Mutating an antibody Fv against a bacterial RidA family protein

The starting design is an antibody Fv that sits against surface loops of its target, a bacterial RidA family protein. Every structure and binding effect here is inferred by computation, not observed in an experiment.

Target sequence: MANHDIDFLPDPDPESISSDVAGFGGLLVSTQIPTRADGSLELGDIVEQSECTLQALKTALEKAGSGMDRVLHLTIYLTDMADRAAFNEVYQRFFSKPWPVRAAVGVAALAVPGMRVEVTAMAARV

Starting design: VH: EVQLVQSGPELKKPGASVKVSCKASGYTIDQTAINWVRQAPGQGLEWMGWILGDTGETTYADDFKGRFVFSLDTSVSTAYLQISSLKAEDTAVYYCERFYRRSNWGQGTLVTVSS VL: DIQVTQSPSSLSASVGDRVTITCITSTDIFYSLNWYQQKPGKVPKLLISGAADLQPGVPSRFSGSGSGTDFTLTISSLQPEDVATYYCLQYRYKPKTFGQGTKVEIK

Folding the sequences together gives this model.
């Protein structure tokens, strides 16, 4: 069987060392940080960062021919677990039943000072 | 490698118009924003506004609403700044800048307005 | 519009000196501040994004700190090639606003 079933949607920054979305068979994987439409990082409060991050995920999955309604698993990295309730309020604006599988994890830091949230999603390809 | 190559210097009389081009290569211009930045001779940097690559949406700083128009032609990977009704105080270097976590600048376009 | 006050407007220092440049914003911008370097006759170059995130290829003698309204760019040991004008830019709110610049010279 030909093994050509791995593909990538490149990061909008061609100097990035990561892809925007990677695919294998029927599975897509994407990690998103709070990137605004203009390419700057949203480093405001947790509500603003959560909205920005989930919008970036939605955009990436849609570019890959999928959508938020096809997310199987969402891993949520938070630098402060006290932010989880605020994240969940925003999350419910982007997802609905049936809910994806979730893991919410507290971490000491994310890659950029002031960044409070990062998400990794596994989604079904259309 | 990301590159932004701007059109050459312009010498204009007051009241004329100019269109500065900014051709992008090494990435897909419809994925990121293009910022425009002005630097008058001997002065600091001024953010003029942006155009979003995917939607064409523009935002202008207050001093640049009216006579300054950003546009984008994705078919030739080029952003444009058009300045109408040129005034002497429009004399400056105009930069385009692509930002997506990293920053790449055009080489700048000197626009000189004198009678 | 958000005011960004950069200080000092100019400074002279000796090679090896520690140099500190500050930016103060008129409202809380969290971490949404960039630092740029513009060498004489050259285009601006991003040094630091998000208050403290050093860009690839920028020497480790450059660092950024601060959040909220008070931000600092530090050059731990000034080198001759660091002669430039340095600008901060707030990008939390539109329109984005540059500080007035700090010209750094060698004595």
């Amino acid at each position: 069987m030909a093994n050509h079933d791995i593909d990538f949607l490149p990061d909008p920054d061609p100097e990035s060392i990561s892809s925007d979305v990677a695919g294998f068979g029927g599975l897509l994987v994407s990690t998103q940080i709070p990137t605004r439409a203009d390419g700057s990082l949203e480093l405001g409060d947790i509500v603003e960062q959560s909205e920005c991050t989930l919008q970036a995920l939605k955009t990436a999955l849609e570019k890959a021919g999928s959508g938020m309604d096809r997310v199987l698993h969402l891993t949520i990295y938070l630098t402060d677990m006290a932010d989880r309730a605020a994240f969940n309020e925003v999350y419910q604006r982007f997802f609905s039943k049936p809910w994806p599988v979730r893991a919410a994890v507290g971490v000491a830091a994310l890659a950029v000072p002031g960044m409070r949230v990062e998400v990794t999603a596994m989604a079904a390809r259309v | 490698e990301v590159q932004l190559v701007q059109s050459g210097p312009e010498l204009k009389k007051p009241g004329a118009s100019v269109k500065v081009s900014c051709k992008a290569s090494g990435y897909t211009i419809d994925q990121t924003a293009i910022n425009w930045v002005r630097q008058a001779p001997g002065q600091g940097l001024e953010w003029m506004g942006w155009i979003l690559g995917d939607t064409g949406e523009t935002t202008y700083a207050d001093d640049f609403k009216g006579r300054f128009v950003f546009s984008l032609d994705t078919s030739v990977s080029t952003a444009y700044l058009q300045i109408s009704s040129l005034k002497a105080e429009d004399t400056a270097v105009y930069y385009c800048e692509r930002f997506y976590r990293r920053s790449n600048w055009g080489q700048g376009t000197l626009v000189t307005v004198s009678s | 519009d958000i005011q960004v006050t950069q200080s000092p407007s100019s400074l002279s220092a000796s090679v090896g000196d520690r140099v500190t440049i500050t930016c103060i914003t008129s409202t809380d911008i969290f971490y949404s501040l960039n630092w740029y370097q513009q060498k004489p006759g050259k285009v601006p170059k991003l040094l630091i994004s998000g208050a403290a995130d050093l860009q690839p290829g920028v020497p480790s003698r450059f660092s950024g700190s601060g959040s909220g309204t008070d931000f600092t760019l530090t050059i731990s040991s000034l080198q001759p090639e660091d002669v430039a004008t340095y600008y901060c830019l707030q990008y939390r709110y539109k329109p984005k606003t540059f500080g007035q610049g700090t010209k750094v010279e060698i004595k």

Residues are numbered sequentially along each chain, and those of the binder are marked VH or VL. The VH loops cover the target from Asp11 to Glu15 and much of the stretch from Ile33 to Ser40. The VL loops meet target residues between Arg36 and Glu48, along with Val112 to Gly114. This Fv is the first working design, and each round is compared with the working design at that point.

1. VH Phe99, in CDR-H3, rests against target Gly39 and Ser40. How would binding shift if the binder took on VH F99L? It would likely weaken greatly, and Phe99 stays. The variant cannot be placed reliably on the target. A flat ring may cover these small loop residues better than a branched leucine can.

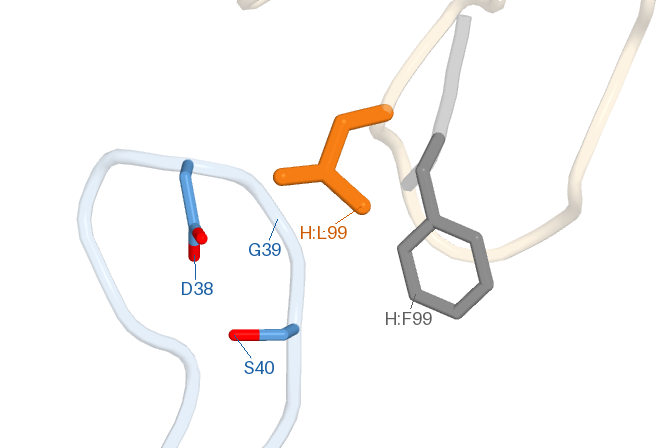
VH F99L laid onto the earlier pose, with the old side chain gray, the new one orange, and target Asp38, Gly39 and Ser40 blue. Throughout, dashed lines are the polar contacts of just the one model drawn; the text goes by what most predictions agree on, which may be fewer bonds.

2. VH Leu52, in CDR-H2, touches target Ala37 and Asp38. What happens to affinity when VH L52V is introduced? Predicted affinity falls sharply, so the mutation is dropped. No dependable bound structure emerges. Valine is also hydrophobic, but it is shorter and may fail to reach this loop.

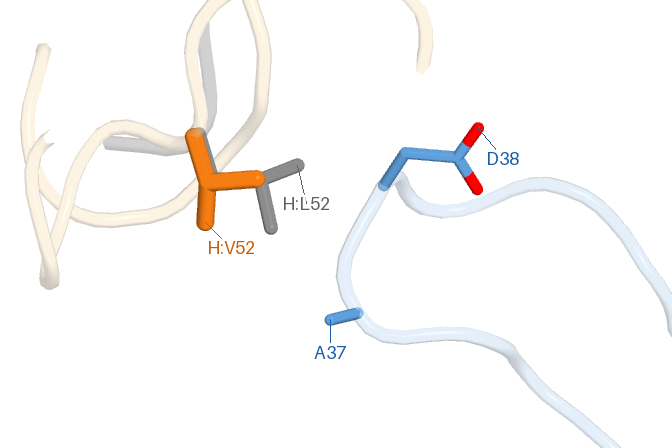
VH L52V beside target Ala37 and Asp38.

3. VH Arg98, in CDR-H3, forms a salt bridge with target Asp13. If VH R98Y were the only difference from the working design, would binding remain the same? No, it is predicted to decrease greatly, and Arg98 is retained. The variant's contacts are uncertain, but a neutral tyrosine cannot replace the charge pairing, which probably accounts for the loss.

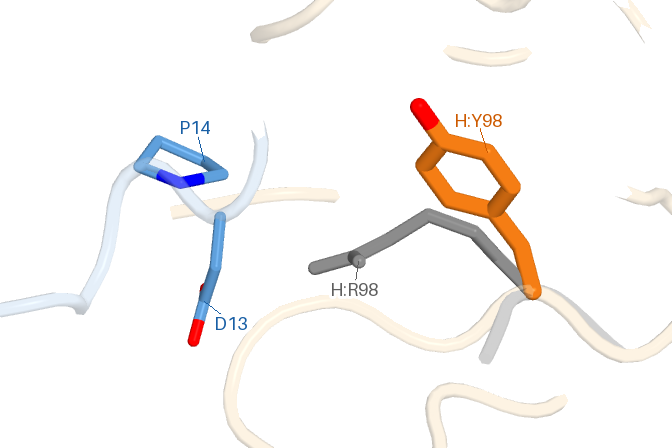
VH R98Y laid onto the earlier pose, with target Asp13 and Pro14.

4. VL Tyr31, in CDR-L1, lies against target Leu43 and Gly114. Is VL Y31G beneficial, detrimental or neutral? It is predicted to be strongly detrimental and is set aside. The modelling finds no convincing placement. Glycine removes the side chain and adds flexibility, so the loop may lose both packing and shape.

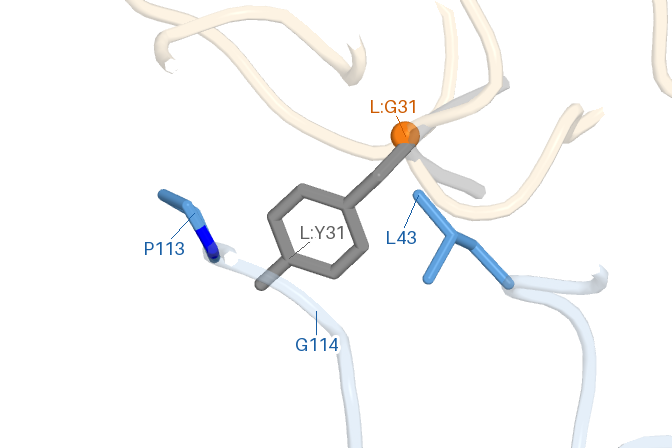
VL Y31G laid onto the earlier pose, with target Leu43, Pro113 and Gly114.

5. VL Y31M replaces the same tyrosine, on target Leu43 and Gly114, with methionine. Is this variant predicted to bind more strongly? Yes, it appears to bind far more strongly, and it becomes the working design. VL Met31 keeps those contacts and adds target Pro113, while VH Gln31 loses touch with target Pro12. A flexible, nonpolar chain may fit this hydrophobic patch better than a rigid ring.

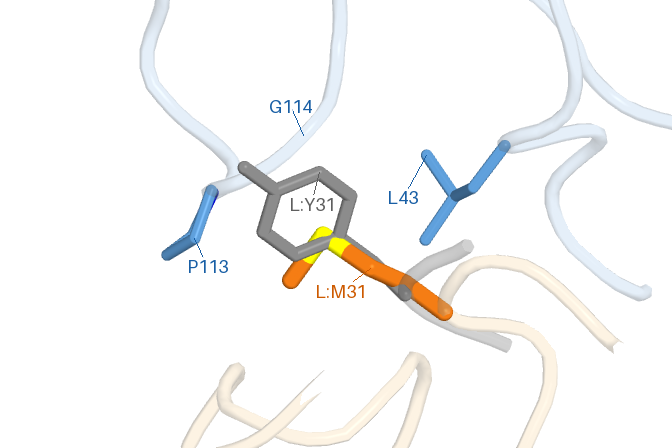
VL Y31M beside target Leu43, Pro113 and Gly114.

6. VH Thr32, in CDR-H1, contacts target Pro12. How would binding shift with VH T32R? It would probably weaken a great deal, so Thr32 remains. The variant has no trustworthy position on the target. Although acidic target residues lie nearby, arginine may be too large for the space threonine occupies.

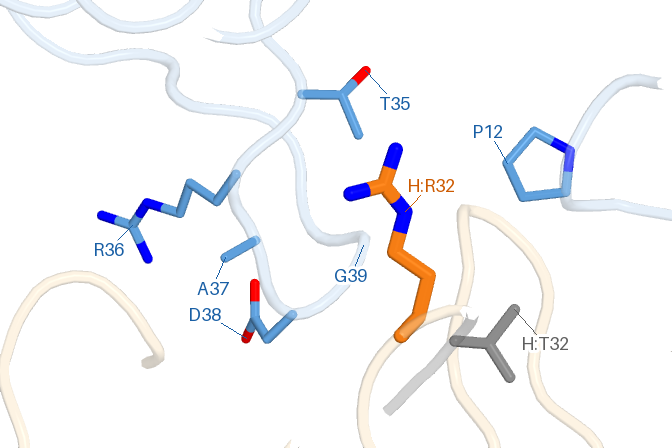
VH T32R with target Pro12 and Thr35 through Gly39.

7. VH Tyr27, in CDR-H1, rests on target Pro14, while VH Tyr100, in CDR-H3, spans target Pro12, Asp13, Thr35 and Gly39. What happens to affinity when VH Y27S and Y100E are introduced together? Computed affinity falls steeply, and neither is kept. The bound arrangement is unresolved. Losing either ring could matter, as could placing a negative charge near target Asp13, but this round cannot separate the effects.

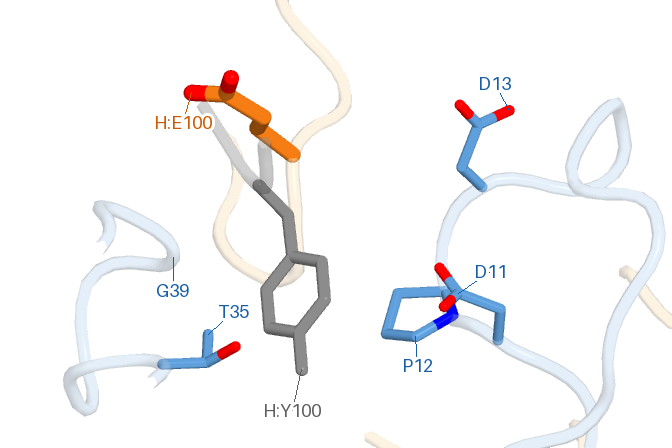
VH Y100E with target Asp11, Pro12, Asp13, Thr35 and Gly39.

8. VL Arg92, in CDR-L3, forms salt bridges with target Glu42 and Glu48 but lies near the like charge of target Arg36. If VL R92K were the only difference, would binding remain the same? No, it is predicted to increase, and the mutation joins the working design. VL Lys92 keeps the bridges, and its backbone makes a hydrogen bond to target Arg36 that the starting design also shows. The like charges remain close, but lysine's smaller charged tip may be easier to accommodate.

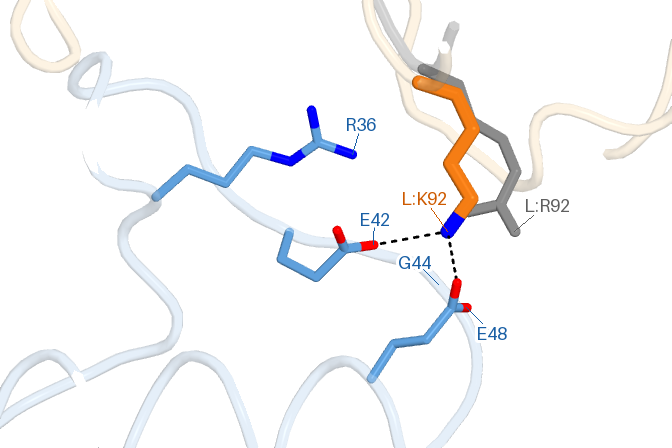
VL R92K with target Arg36, Glu42, Gly44 and Glu48.

9. VH Gln31, in CDR-H1, touches target Pro12, though not in every model. Would VH Q31D count as beneficial, detrimental or neutral? The prediction is strongly detrimental, and Gln31 stays. No reliable complex is available to explain so large an effect. One possibility is that this acidic face of the target repels the added negative charge.

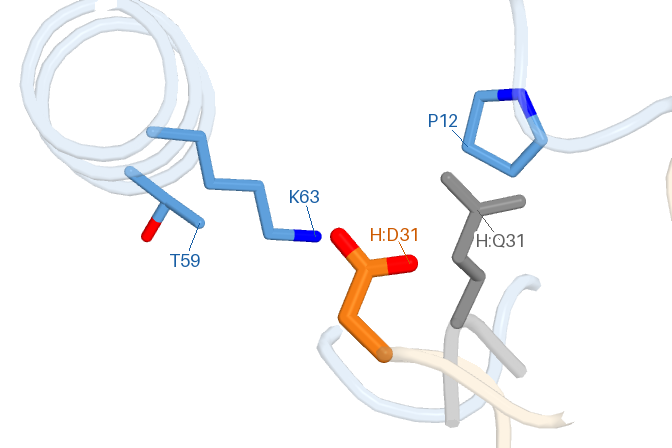
VH Q31D laid onto the earlier pose, with target Pro12, Thr59 and Lys63.

10. VH Y100A removes the ring that contacts target Pro12, Asp13, Thr35 and Gly39. Is this variant predicted to bind more strongly? No, it appears to bind far more weakly and is discarded. Its position on the target is uncertain. With no accompanying mutation, the result suggests that VH Tyr100 supplies packing between the target loops that a methyl group cannot.

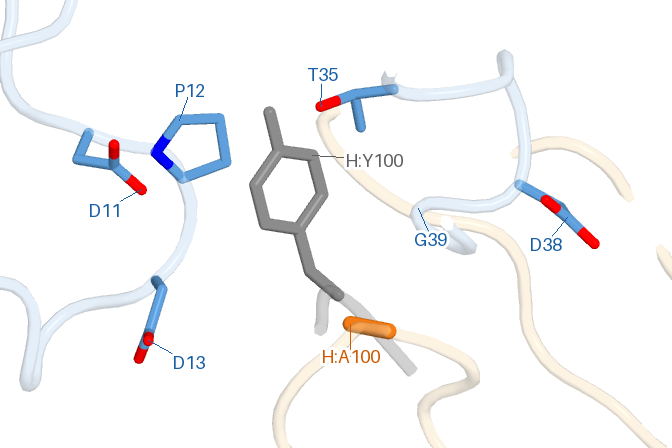
VH Y100A laid onto the earlier pose, with target Asp11 through Asp13, Thr35, Asp38 and Gly39.

11. VL Asp53, in CDR-L2, sits against target Val112. How would binding shift if the binder took on VL D53E? It would probably change little, so the working design stands. VL Glu53 still touches target Val112. Elsewhere, VL Tyr91 gains packing against target Arg36, and VH Arg101 loses its salt bridge with target Asp11. A longer acid presumably offers the nonpolar valine nothing new.

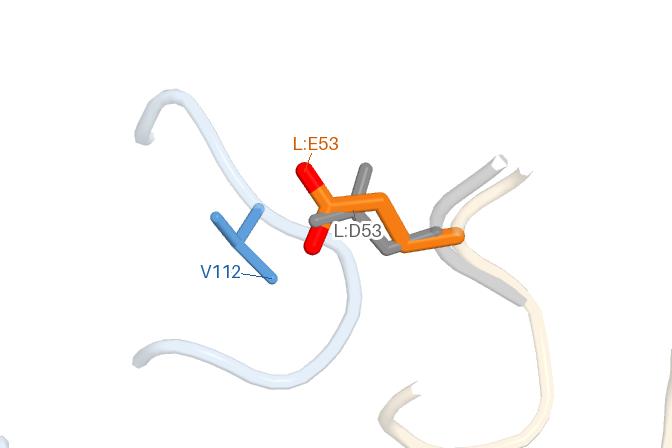
VL D53E beside target Val112.

12. VH Leu52 meets target Ala37 and Asp38, and VH Tyr100 meets target Pro12, Asp13, Thr35 and Gly39. What happens to affinity when VH L52V and Y100S arrive together? It is expected to fall sharply, and both are left behind. No credible bound structure results. VH L52V alone is already very costly in round 2, so the serine's share is unknown, although losing the ring probably hurts too.

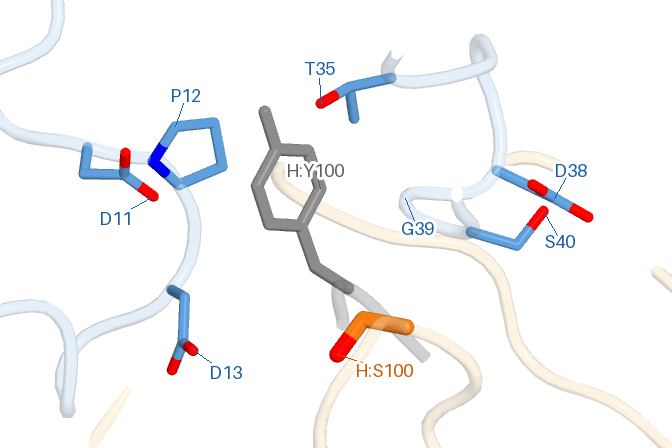
VH Y100S with target Asp11 through Asp13, Thr35 and Asp38 through Ser40.

13. VH Y100W enlarges the ring lying on target Pro12, Asp13, Thr35 and Gly39. If this were the only difference, would binding remain the same? Yes, it is predicted to stay about the same, and Tyr100 is kept. VH Trp100 holds target Pro12, Thr35 and Gly39 and trades Asp13 for Asp38. The position seems to need a broad aromatic surface, which either residue provides.

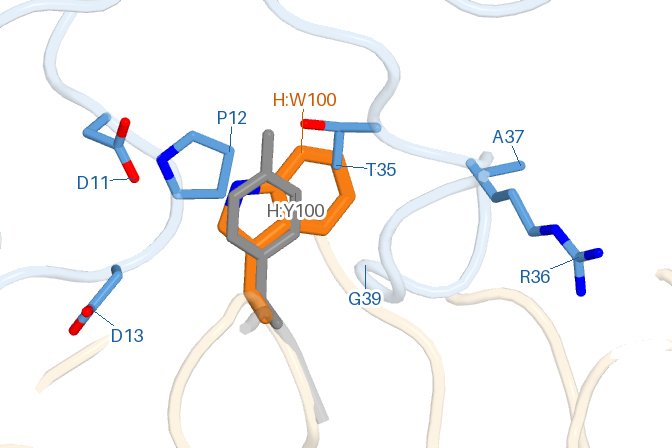
VH Y100W with target Asp11 through Asp13, Thr35 through Ala37 and Gly39.

14. VL Ser32, in CDR-L1, only grazes target Leu41 and Leu43. Which describes VL S32H: beneficial, detrimental or neutral? It is computed to be strongly detrimental and is not carried forward. The variant's placement cannot be trusted. A rigid, polar ring may fit poorly beside these leucines.

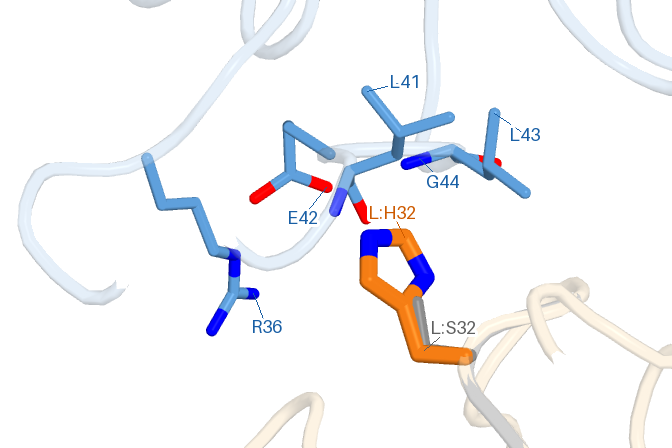
VL S32H laid onto the earlier pose, with target Arg36 and Leu41 through Gly44.

15. VL Ser32 makes only faint contact with target Leu41 and Leu43, and VL Asp53 touches target Val112. Is a variant with VL S32M and D53L predicted to bind more strongly? Yes, it appears to, and it becomes the working design. VL Met32 lies against target Glu42 and Leu43, VL Leu53 meets target Val112, and VL Tyr91 gains contact with target Leu41. Meanwhile, VL Met31 loses target Gly114, and VL Lys92 loses its bridge to target Glu42. Better nonpolar packing may outweigh these losses, but neither mutation can be credited alone.

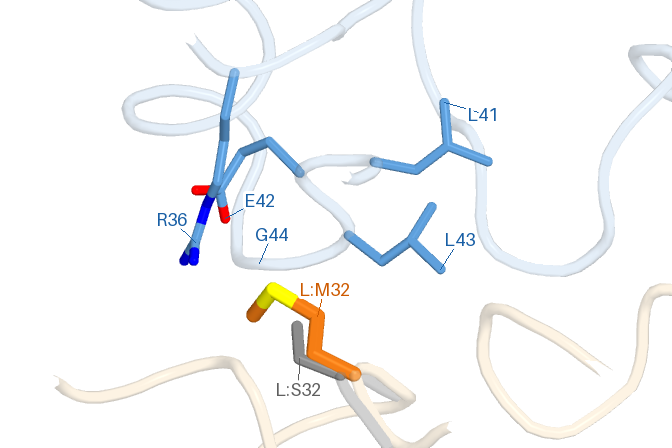
VL S32M with target Arg36 and Leu41 through Gly44.

16. VH Arg102, in CDR-H3, lies along target Asp13 and Glu15, with a salt bridge to the former and a hydrogen bond to the latter's backbone. How would binding shift with VH R102K? It would probably hold about steady, and Arg102 remains. VH Lys102 forms salt bridges with both acids but gives up the packing and hydrogen bond at target Glu15, while VH Trp50 gains contact with target Asp38. Either positive side chain seems adequate here.

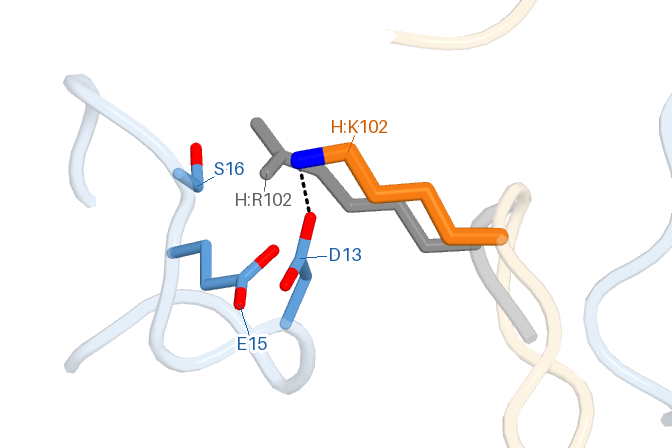
VH R102K with target Asp13, Glu15 and Ser16.

17. VH Leu52 still rests on target Ala37 and Asp38. What happens to affinity when VH L52Y is introduced? Predicted affinity falls, and the leucine is retained. VH Tyr52 merely brushes target Ala37 and Lys63. Taken with the valine result, this suggests a site matched to leucine's size and shape.

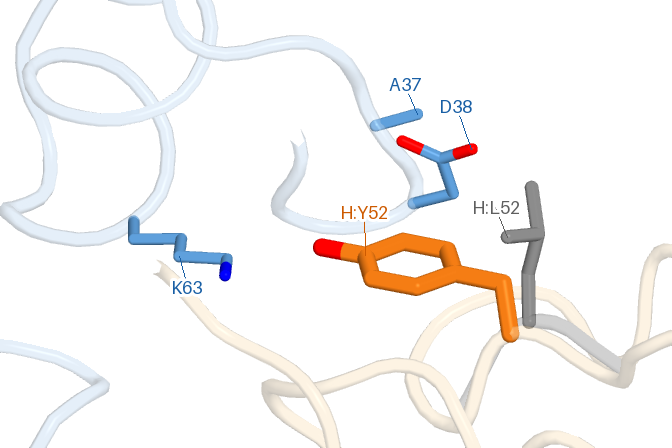
VH L52Y with target Ala37, Asp38 and Lys63.

The best design overall comes from round 15 and carries VL Y31M, S32M, D53L and R92K, with VH unchanged. It is predicted to bind far better than the starting design, and its interface is modelled with confidence.

Final design: VH: EVQLVQSGPELKKPGASVKVSCKASGYTIDQTAINWVRQAPGQGLEWMGWILGDTGETTYADDFKGRFVFSLDTSVSTAYLQISSLKAEDTAVYYCERFYRRSNWGQGTLVTVSS VL: DIQVTQSPSSLSASVGDRVTITCITSTDIFMMLNWYQQKPGKVPKLLISGAALLQPGVPSRFSGSGSGTDFTLTISSLQPEDVATYYCLQYKYKPKTFGQGTKVEIK

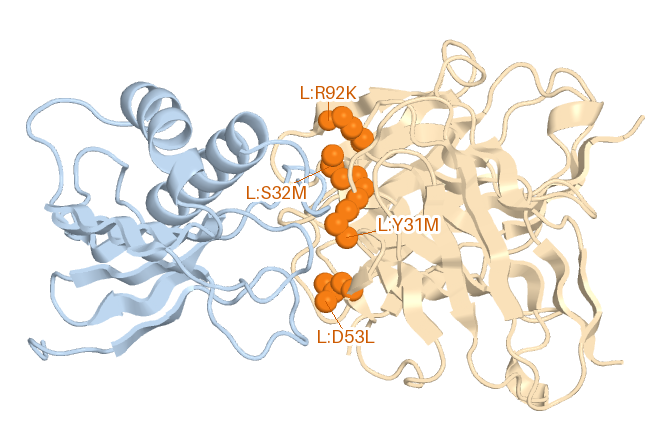
The whole final complex, with the target pale blue, the binder pale orange, and side chains that differ from the start as orange spheres.

Against this target, the predictions favor positive side chains facing the acidic residues. VH Arg98 and Arg102 pair with target Asp13, and lysine serves about equally at VH position 102. At VL position 92, facing target Glu48, lysine is preferred to arginine. VH Arg101 and VL Lys96 pair with target Asp11 and Asp38 respectively, though neither is tested by mutation.

They also favor closely fitted packing in VH: phenylalanine at position 99 over target Gly39 and Ser40, tyrosine or tryptophan at position 100 between the target loops, and leucine at position 52 against target Ala37 and Asp38. In VL, they favor nonpolar side chains facing target Leu43, Val112 and Pro113. Methionine at VL position 31 gives the largest predicted gain, while methionine at 32 and leucine at 53 are supported only as a pair.

The predictions argue against losing the ring at VH position 99 or 100, replacing VH Arg98 with tyrosine, or exchanging VH Leu52 for valine or tyrosine. They likewise disfavor aspartate at VH position 31, arginine at VH position 32, glycine at VL position 31 and histidine at VL position 32.